Researcher: The target is a bacterial thioredoxin domain-containing protein: MIKEITNTDYKETIAATPAGVCIVFKELCPHCKNMEKVLEKFGQLMPAAVLLGLDIQKNPDAAKALGAERAPTVCVIKDGAVRRTKTGLMNPKELLALYQMG

The starting nanobody, numbered sequentially along its chain, is: QVQLVESGGGLVQPGGSLRLSCAASGFSSFFRSTGWYRQAPGKQRELVARFTNTGRIDYADSVKGRFTISGDNAKNTVYLQMNSLKPEDTAVYYCNAIFSPIYDRRYLYDYWGQGTQVTVSS

Backbone model:
Amino acid sequence: MIKEITNTDYKETIAATPAGVCIVFKELCPHCKNMEKVLEKFGQLMPAAVLLGLDIQKNPDAAKALGAERAPTVCVIKDGAVRRTKTGLMNPKELLALYQMG
Amino acid sequence: QVQLVESGGGLVQPGGSLRLSCAASGFSSFFRSTGWYRQAPGKQRELVARFTNTGRIDYADSVKGRFTISGDNAKNTVYLQMNSLKPEDTAVYYCNAIFSPIYDRRYLYDYWGQGTQVTVSS
């Protein structure tokens, strides 16, 4: 399940997240459709990972704070903090590699 | 793909209680709603209770005050507490969950469990 976060709750939700991934997305976005499938496979590989989603059009302040200028962008969360971001498409192996970087 | 598994059905006497559980597993998109439906022999499937992502809860008039829907987010499980059961509550009870993809929230993914039989009989 991807939990949606917003301008008002992203700080608290991320701080409470030991390990996970946030997808920064927008509506009517073909690349975001591809990344949802990538997140599905990633979630199977890493079932303990928390999956979050942030709508960049509705939540520009949160997106900026997370370092996301465009959709899709993936933010890796470790120990309640964003450790790494990457914009654009990636496959499940690339996402797993990004997630596992220290 | 979401899988829904119901449990807790069975045979009970009138006035008795049962608690149904619906456990969700697998990958899902954004949560929209979840609920319980039932279908008695020869009848159409009808809504029993529904919980939405805005926090709204709807009950069928026939079960208000007797049935309570609740959830445990940590276990991805929704419950139906059924009290003061009547013979007319006899049905197969189905769990339902609705999600939307992140790329287009106009689309709905509709998932159903296999159902659990509830029989209220002396």
């Amino acid at each position: 399940m991807i939990k949606e976060i917003t301008n008002t709750d992203y700080k608290e939700t991320i701080a409470a997240t030991p390990a996970g991934v946030c997808i920064v997305f927008k509506e009517l976005c073909p690349h975001c459709k591809n990344m949802e499938k990538v997140l599905e496979k990633f979630g199977q590989l890493m079932p303990a990972a928390v999956l979050l989603g942030l709508d960049i059009q509705k939540n520009p302040d949160a997106a900026k704070a997370l370092g996301a200028e465009r959709a899709p962008t993936v933010c890796v969360i470790k120990d309640g903090a964003v450790r790494r971001t990457k914009t654009g498409l990636m496959n499940p192996k690339e996402l797993l590699a990004l997630y596992q970087m220290g | 793909q979401v899988q829904l598994v119901e449990s807790g059905g069975g045979l009970v006497q009138p006035g008795g209680s049962l608690r149904l559980s619906c456990a969700a597993s697998g990958f899902s998109s954004f949560f929209r709603s979840t609920g319980w439906y039932r279908q008695a022999p020869g009848k159409q499937r009808e809504l029993v209770a529904r919980f939405t992502n805005t926090g709204r809860i709807d009950y069928a008039d026939s079960v208000k005050g007797r049935f309570t829907i609740s959830g445990d987010n940590a276990k991805n499980t929704v419950y139906l507490q059924m009290n003061s059961l009547k013979p007319e509550d006899t049905a197969v009870y189905y769990c339902n969950a609705i999600f939307s993809p992140i790329y287009d929230r106009r689309y709905l993914y509709d998932y159903w469990g296999q159902g659990t039989q509830v029989t209220v009989s002396s």

Modeller: All structures and binding effects here are model predictions, so experiments might show something different.

Researcher: What happens with S28Q and F30L in CDR1?

Modeller: They bring a predicted gain and form the working design. Ser28 touches the target's Met1 and hydrogen-bonds to the backbone of Met1 and Ile2; Gln28 holds both through its own backbone. Leu30 keeps the phenylalanine's contacts with target Ile2 and Phe25 but leaves Glu4 and Gly53. A smaller hydrophobic group may fit these strands better, though neither mutation is seen alone.

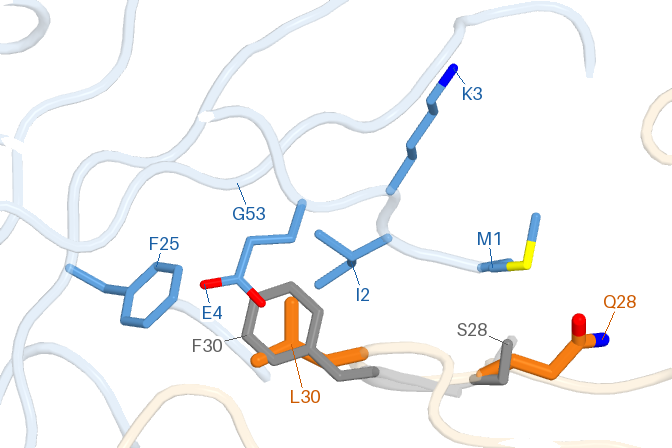
S28Q and F30L near target Met1, Ile2 and Phe25, with old side chains gray, new ones orange and target residues blue. Only one of the repeated predictions is pictured each time, with dashes for its possible hydrogen bonds; the text counts only contacts that most of the models share.

Researcher: What about S29L in CDR1 with F99Y in CDR3?

Modeller: Predicted affinity falls sharply, and no reliable pose emerges. In the working design, Ser29 pairs its backbone with target Ile2 and Phe99 rests on target Met1. Both replacements add bulk, but without a pose the cause stays unclear.

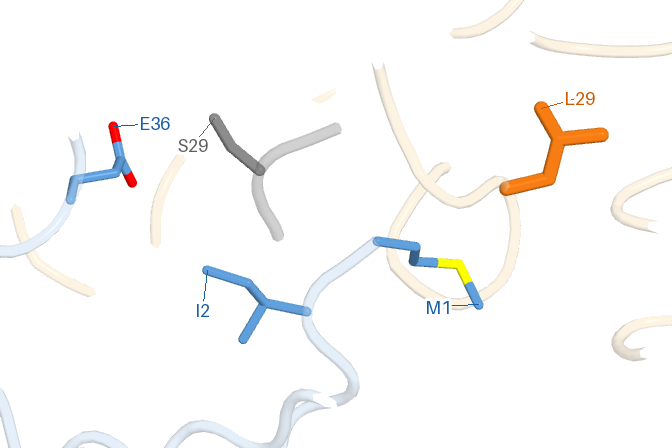
S29L laid onto the earlier pose, near target Met1, Ile2 and Glu36.

Researcher: And F27L, F99Q and Y103D?

Modeller: This variant comes out behind in the prediction. In CDR1, Phe27 lies against target Ile2, Glu36, Leu39 and Glu40, whereas Leu27 finds no lasting contact. Gln99 still touches target Met1. In CDR3, Asp103 keeps the tyrosine's backbone bond to target Leu28 and its contact with Lys33, but loses Cys32 and Glu36. Binder Arg105 also loses its salt bridge to target Glu27. Reduced coverage of the target's helix may contribute.

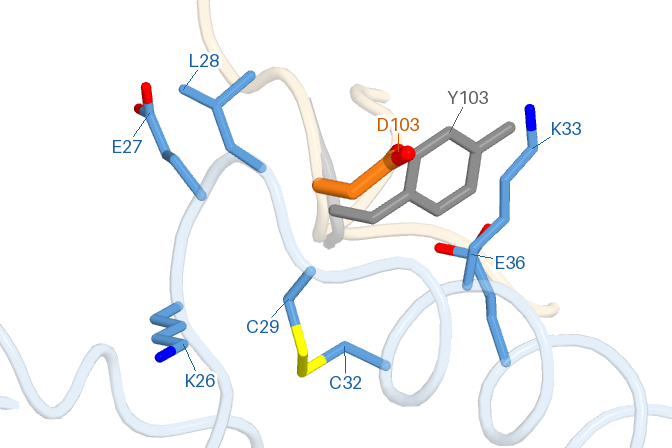
Y103D beside target Leu28, Cys32, Lys33 and Glu36.

Researcher: How does F27R do with F99Y?

Modeller: The pair is predicted to diminish binding. Arg27 trades the ring's broad packing for a salt bridge with target Glu40, and Tyr99 moves from target Met1 to hydrogen-bond with Glu36. Meanwhile binder Gln28 and Phe31 lose their packing on Met1, and Leu30 leaves target Phe25. The new polar contacts may not repay that rearrangement.

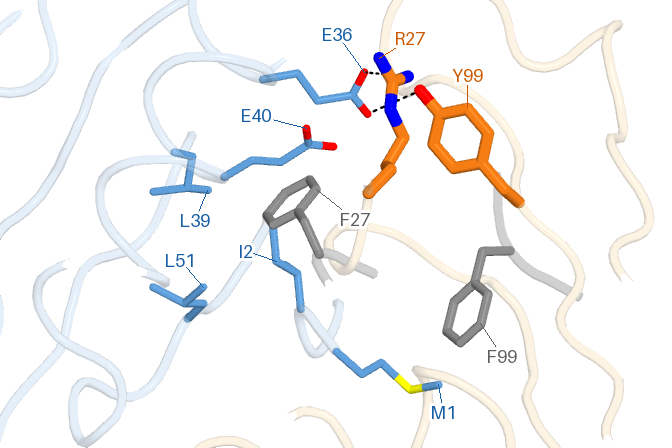
F27R and F99Y with target Met1, Ile2, Glu36 and Glu40.

Researcher: What do F99L and D104E do?

Modeller: They are predicted to be tolerated, with little change, and the working design stays. Leu99 touches target Met1 as phenylalanine does, suggesting that a ring is optional there. Asp104, in CDR3, sits near the like-charged target Glu27; Glu104 keeps that charge and only grazes Glu27 and Leu28.

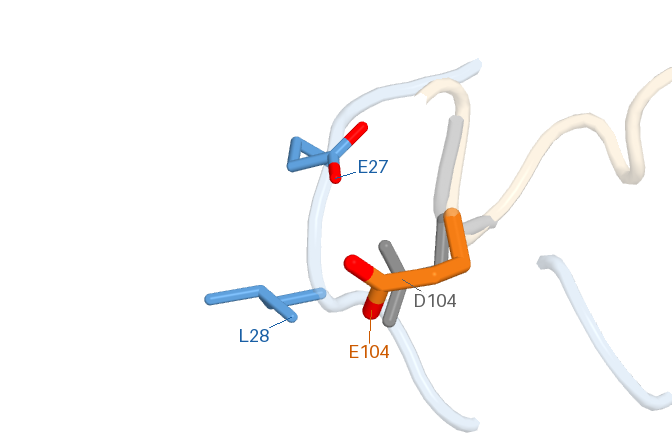
D104E near target Glu27 and Leu28.

Researcher: What about Q28P, with R105K and R106K in CDR3?

Modeller: Predicted affinity is about level, so they are not kept. Pro28 gives up glutamine's backbone bonds to target Met1 and Ile2 and leans on Glu40 and Leu51. Lys105 retains arginine's salt bridges to target Glu4 and Asp55, though not Glu27, so either cation seems to suit this acidic patch. Arg106 only brushes target Leu28, and Lys106 has no persistent contact.

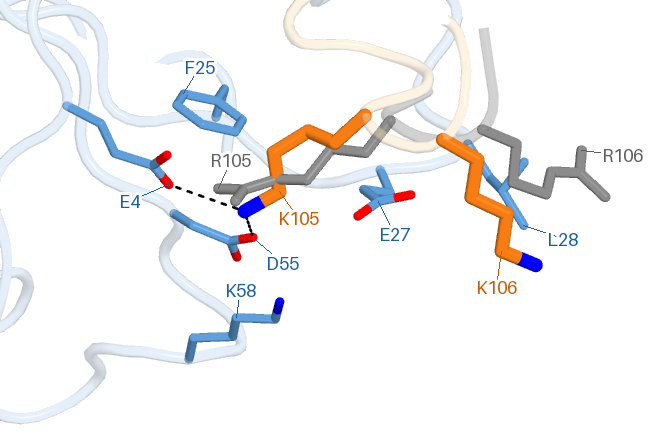
R105K and R106K with target Glu4, Glu27, Leu28 and Asp55.

Researcher: And two valines in CDR3, P101V and I102V?

Modeller: That gives a predicted loss. Position 101 just skims target Glu36 either way. Val102 keeps isoleucine's contacts with target Phe25, Cys32 and Glu36 but, one carbon smaller, no longer reaches Ile23. Poorer filling between strand and helix is plausible, as is a looser loop without proline.

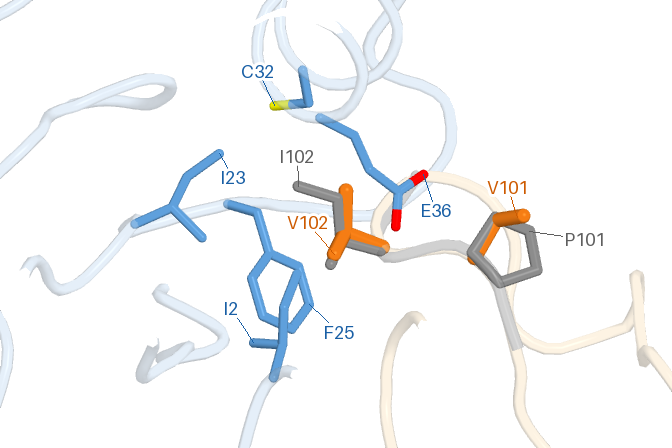
P101V and I102V with target Ile23, Phe25, Cys32 and Glu36.

Researcher: How do I102Y and Y103V fare?

Modeller: They are predicted to be severely damaging, leaving no trustworthy pose. The working design tucks Ile102 against target Ile23 and Phe25 and spreads Tyr103 over the helix at Cys32, Lys33 and Glu36. Exchanging aliphatic and aromatic shapes could crowd the first site and leave the second uncovered.

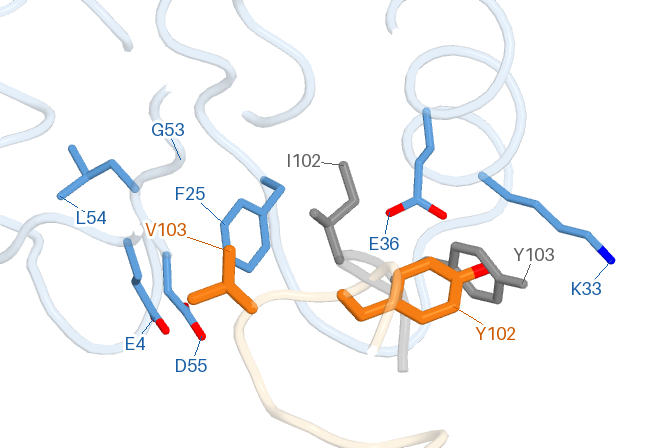
I102Y and Y103V laid onto the earlier pose, near target Phe25, Lys33 and Glu36.

Researcher: What follows from F27I, L30M and R32S, all in CDR1?

Modeller: A large predicted loss, with the binder's placement uncertain. The mutations remove Phe27's ring from the target helix, put a more flexible chain where Leu30 meets target Ile2 and Phe25, and take away the charge with which Arg32 pairs with target Glu4. Their shares cannot be separated.

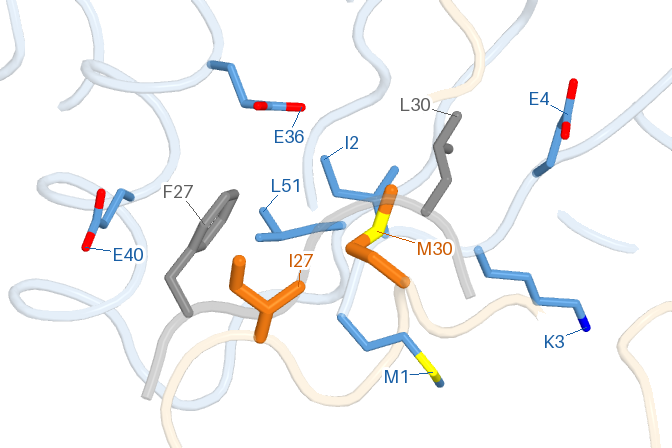
F27I and L30M laid onto the earlier pose, near target Ile2, Glu4, Glu36 and Glu40.

Researcher: What about L30F and S33A, plus D58E in CDR2?

Modeller: Predicted affinity falls. The restored Phe30 adds target Glu4 to leucine's contacts, but binder Phe31 loses target Met1 and Ile102 loses target Cys32. Binder positions 33 and 58 have no stable target contact before or after. This again hints that leucine fits better at 30, although the other mutations could act indirectly.

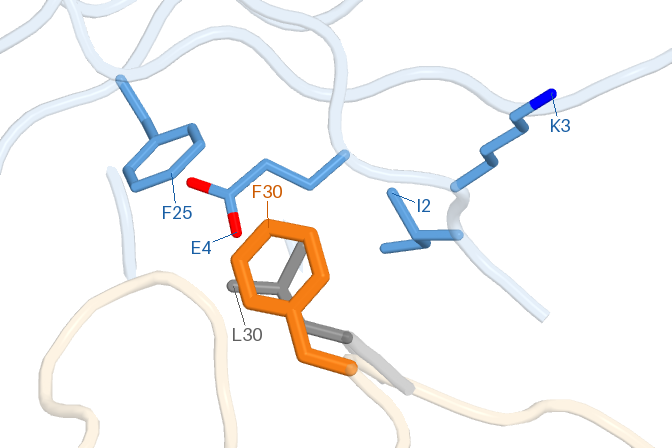
L30F beside target Ile2, Glu4 and Phe25.

Researcher: And R32M with Y103N?

Modeller: The variant comes out far behind in the prediction and has no dependable pose. Methionine cannot reproduce Arg32's salt bridge to target Glu4, and asparagine offers much less surface than Tyr103 lays on the target helix. Either loss could matter.

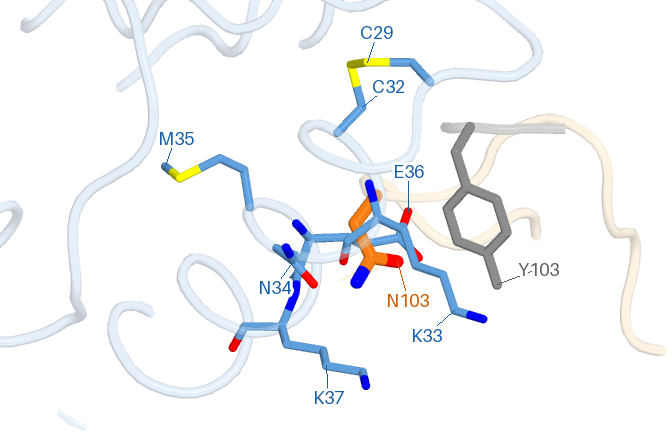
Y103N laid onto the earlier pose, near target Cys32, Lys33 and Glu36.

Researcher: What happens with F27L and S29N?

Modeller: They are predicted to diminish binding. Leu27 retains only a faint touch on target Glu40 from phenylalanine's wide footprint. Asn29 keeps serine's backbone bond to target Ile2, adds hydrogen bonds to Glu40 and meets Gly43 and Leu51. But the pose shifts, taking binder Leu30 off target Phe25 and Phe31 off Met1, which may outweigh the additions.

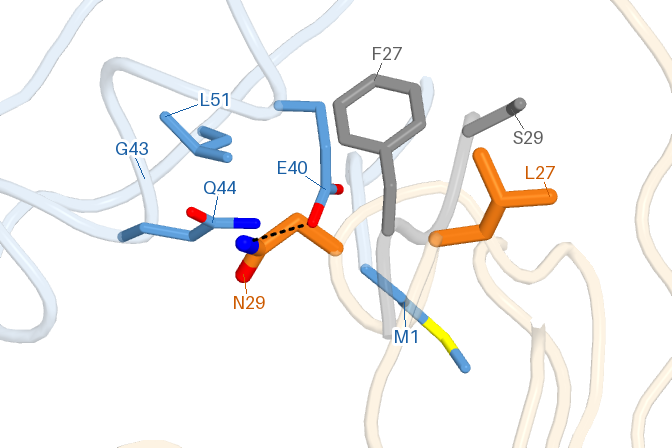
F27L and S29N near target Glu40, Gly43 and Leu51, with the old binder laid onto the new pose.

Researcher: How about I102T and R105Y?

Modeller: Predicted affinity falls steeply, and no convincing pose is found. Thr102 would bring a hydroxyl to the hydrophobic site isoleucine occupies by target Ile23 and Phe25. Tyr105 lacks the charge arginine offers target Glu4, Glu27 and Asp55. Both look like chemical mismatches, though neither is isolated.

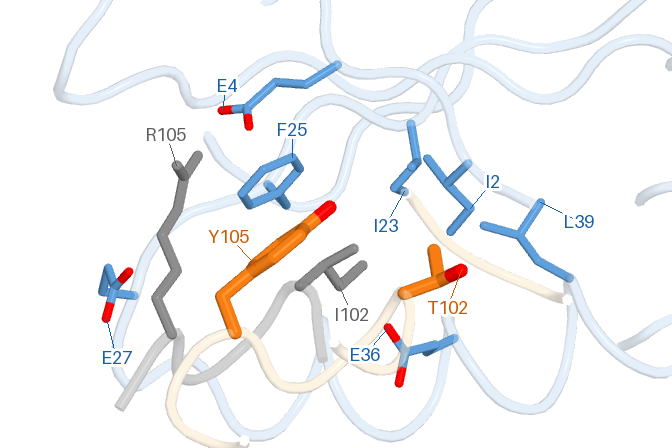
I102T and R105Y laid onto the earlier pose, near target Glu4, Ile23, Phe25 and Glu27.

Researcher: What does F27R do alongside F31I?

Modeller: This pair is predicted to be advantageous and joins the working design. Arg27 only grazes target Glu36 and Glu40, where phenylalanine packed closely. Ile31 keeps the old ring's contact with target Met1 and adds a backbone bond to Ile2, while binder Gln28 moves its packing from Met1 to Ile2 and Leu39. Closer backbone pairing may explain the gain, and isoleucine generally suits strand geometry. F27R came out behind with F99Y, so its company seems to matter.

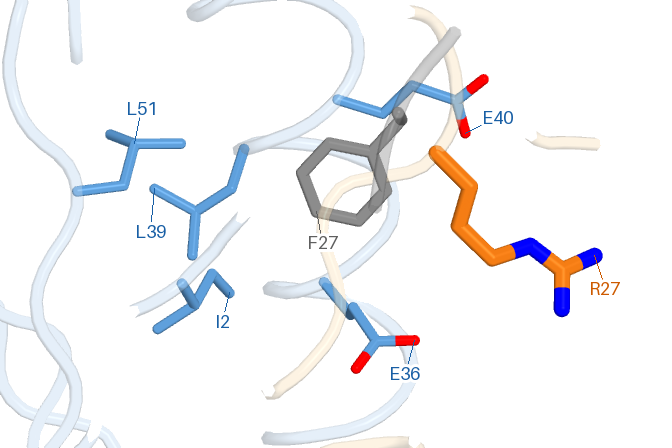
F27R with target Ile2, Glu36, Leu39 and Glu40.

Researcher: What about Q28K and L30V?

Modeller: They bring a large predicted loss. Lys28 touches target Ile2, Leu39, Glu40 and Leu51 just as Gln28 now does, but lacks its hydrogen bond to the Met1 backbone. Val30 keeps leucine's contacts with target Ile2 and Phe25 and adds Glu4. A charge beside hydrophobic residues might be costly, but these modest contact changes don't explain so big a drop.

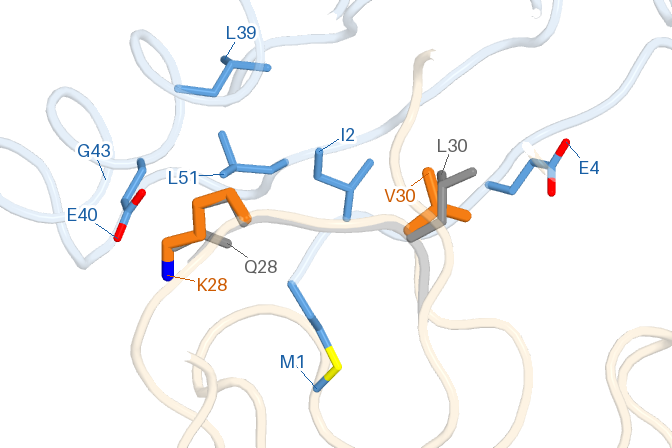
Q28K and L30V with target Met1, Ile2, Glu4, Leu39 and Leu51.

Researcher: And S29L and F99Y, with Y107K in CDR3?

Modeller: Together they are predicted to boost binding greatly, and all are kept. Leu29 preserves serine's backbone bond to target Ile2 while dropping its hydrogen bond to Glu36. Tyr99 rests on target Met1 as phenylalanine does, and neither residue at 107 holds a target contact. Binder Val2 gains target Met1 and Ile31 gains Ile2, while Ile102 loses target Ile23 and its bond to Glu36. These shifts hardly account for the size of the gain. S29L and F99Y fared badly earlier, so Arg27, Ile31 or Lys107 presumably changes their effect.

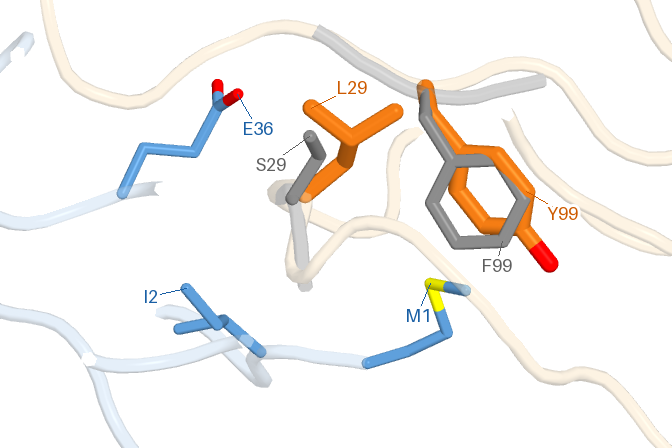
S29L and F99Y near target Met1, Ile2 and Glu36.

Researcher: Which design is best overall?

Modeller: That one, carrying F27R, S28Q, S29L, F30L, F31I, F99Y and Y107K. It comes out far ahead of the start in the prediction, with a confidently modelled interface: QVQLVESGGGLVQPGGSLRLSCAASGRQLLIRSTGWYRQAPGKQRELVARFTNTGRIDYADSVKGRFTISGDNAKNTVYLQMNSLKPEDTAVYYCNAIYSPIYDRRKLYDYWGQGTQVTVSS

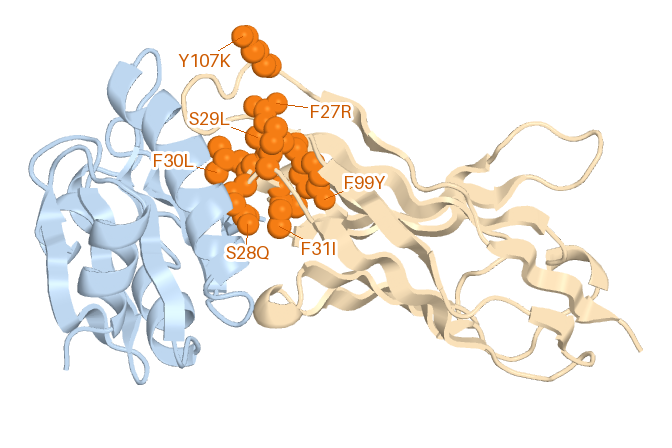
The final complex, with the target pale blue, the binder pale orange and side chains that differ from the start as orange spheres.

Researcher: What does this target want from a binder?

Modeller: The predictions favor CDR1 lying along the target's N-terminal strand, with the backbones of binder residues 29 and 31 bonded to target Ile2. They favor hydrophobic packing from Leu30 on target Ile2 and Phe25, and from Ile31 and Tyr99 on Met1, with neutral Gln28 reaching target Leu39 and Leu51. In CDR3, they favor isoleucine at 102 against target Phe25 and Cys32, and tyrosine at 103 over the helix.

Positive side chains suit the acidic surroundings: in the final model, binder Arg27 pairs with target Glu36, Arg32 with Glu4, and Arg105 with Glu27 and Asp55. The predictions disfavor variants that remove the charge at binder 32 or 105, replace Leu30 or Ile102, shrink Tyr103, or put lysine at 28. Each of these came with other mutations, so individual blame is uncertain, and a mutation that loses in one combination can belong to a predicted gain in another.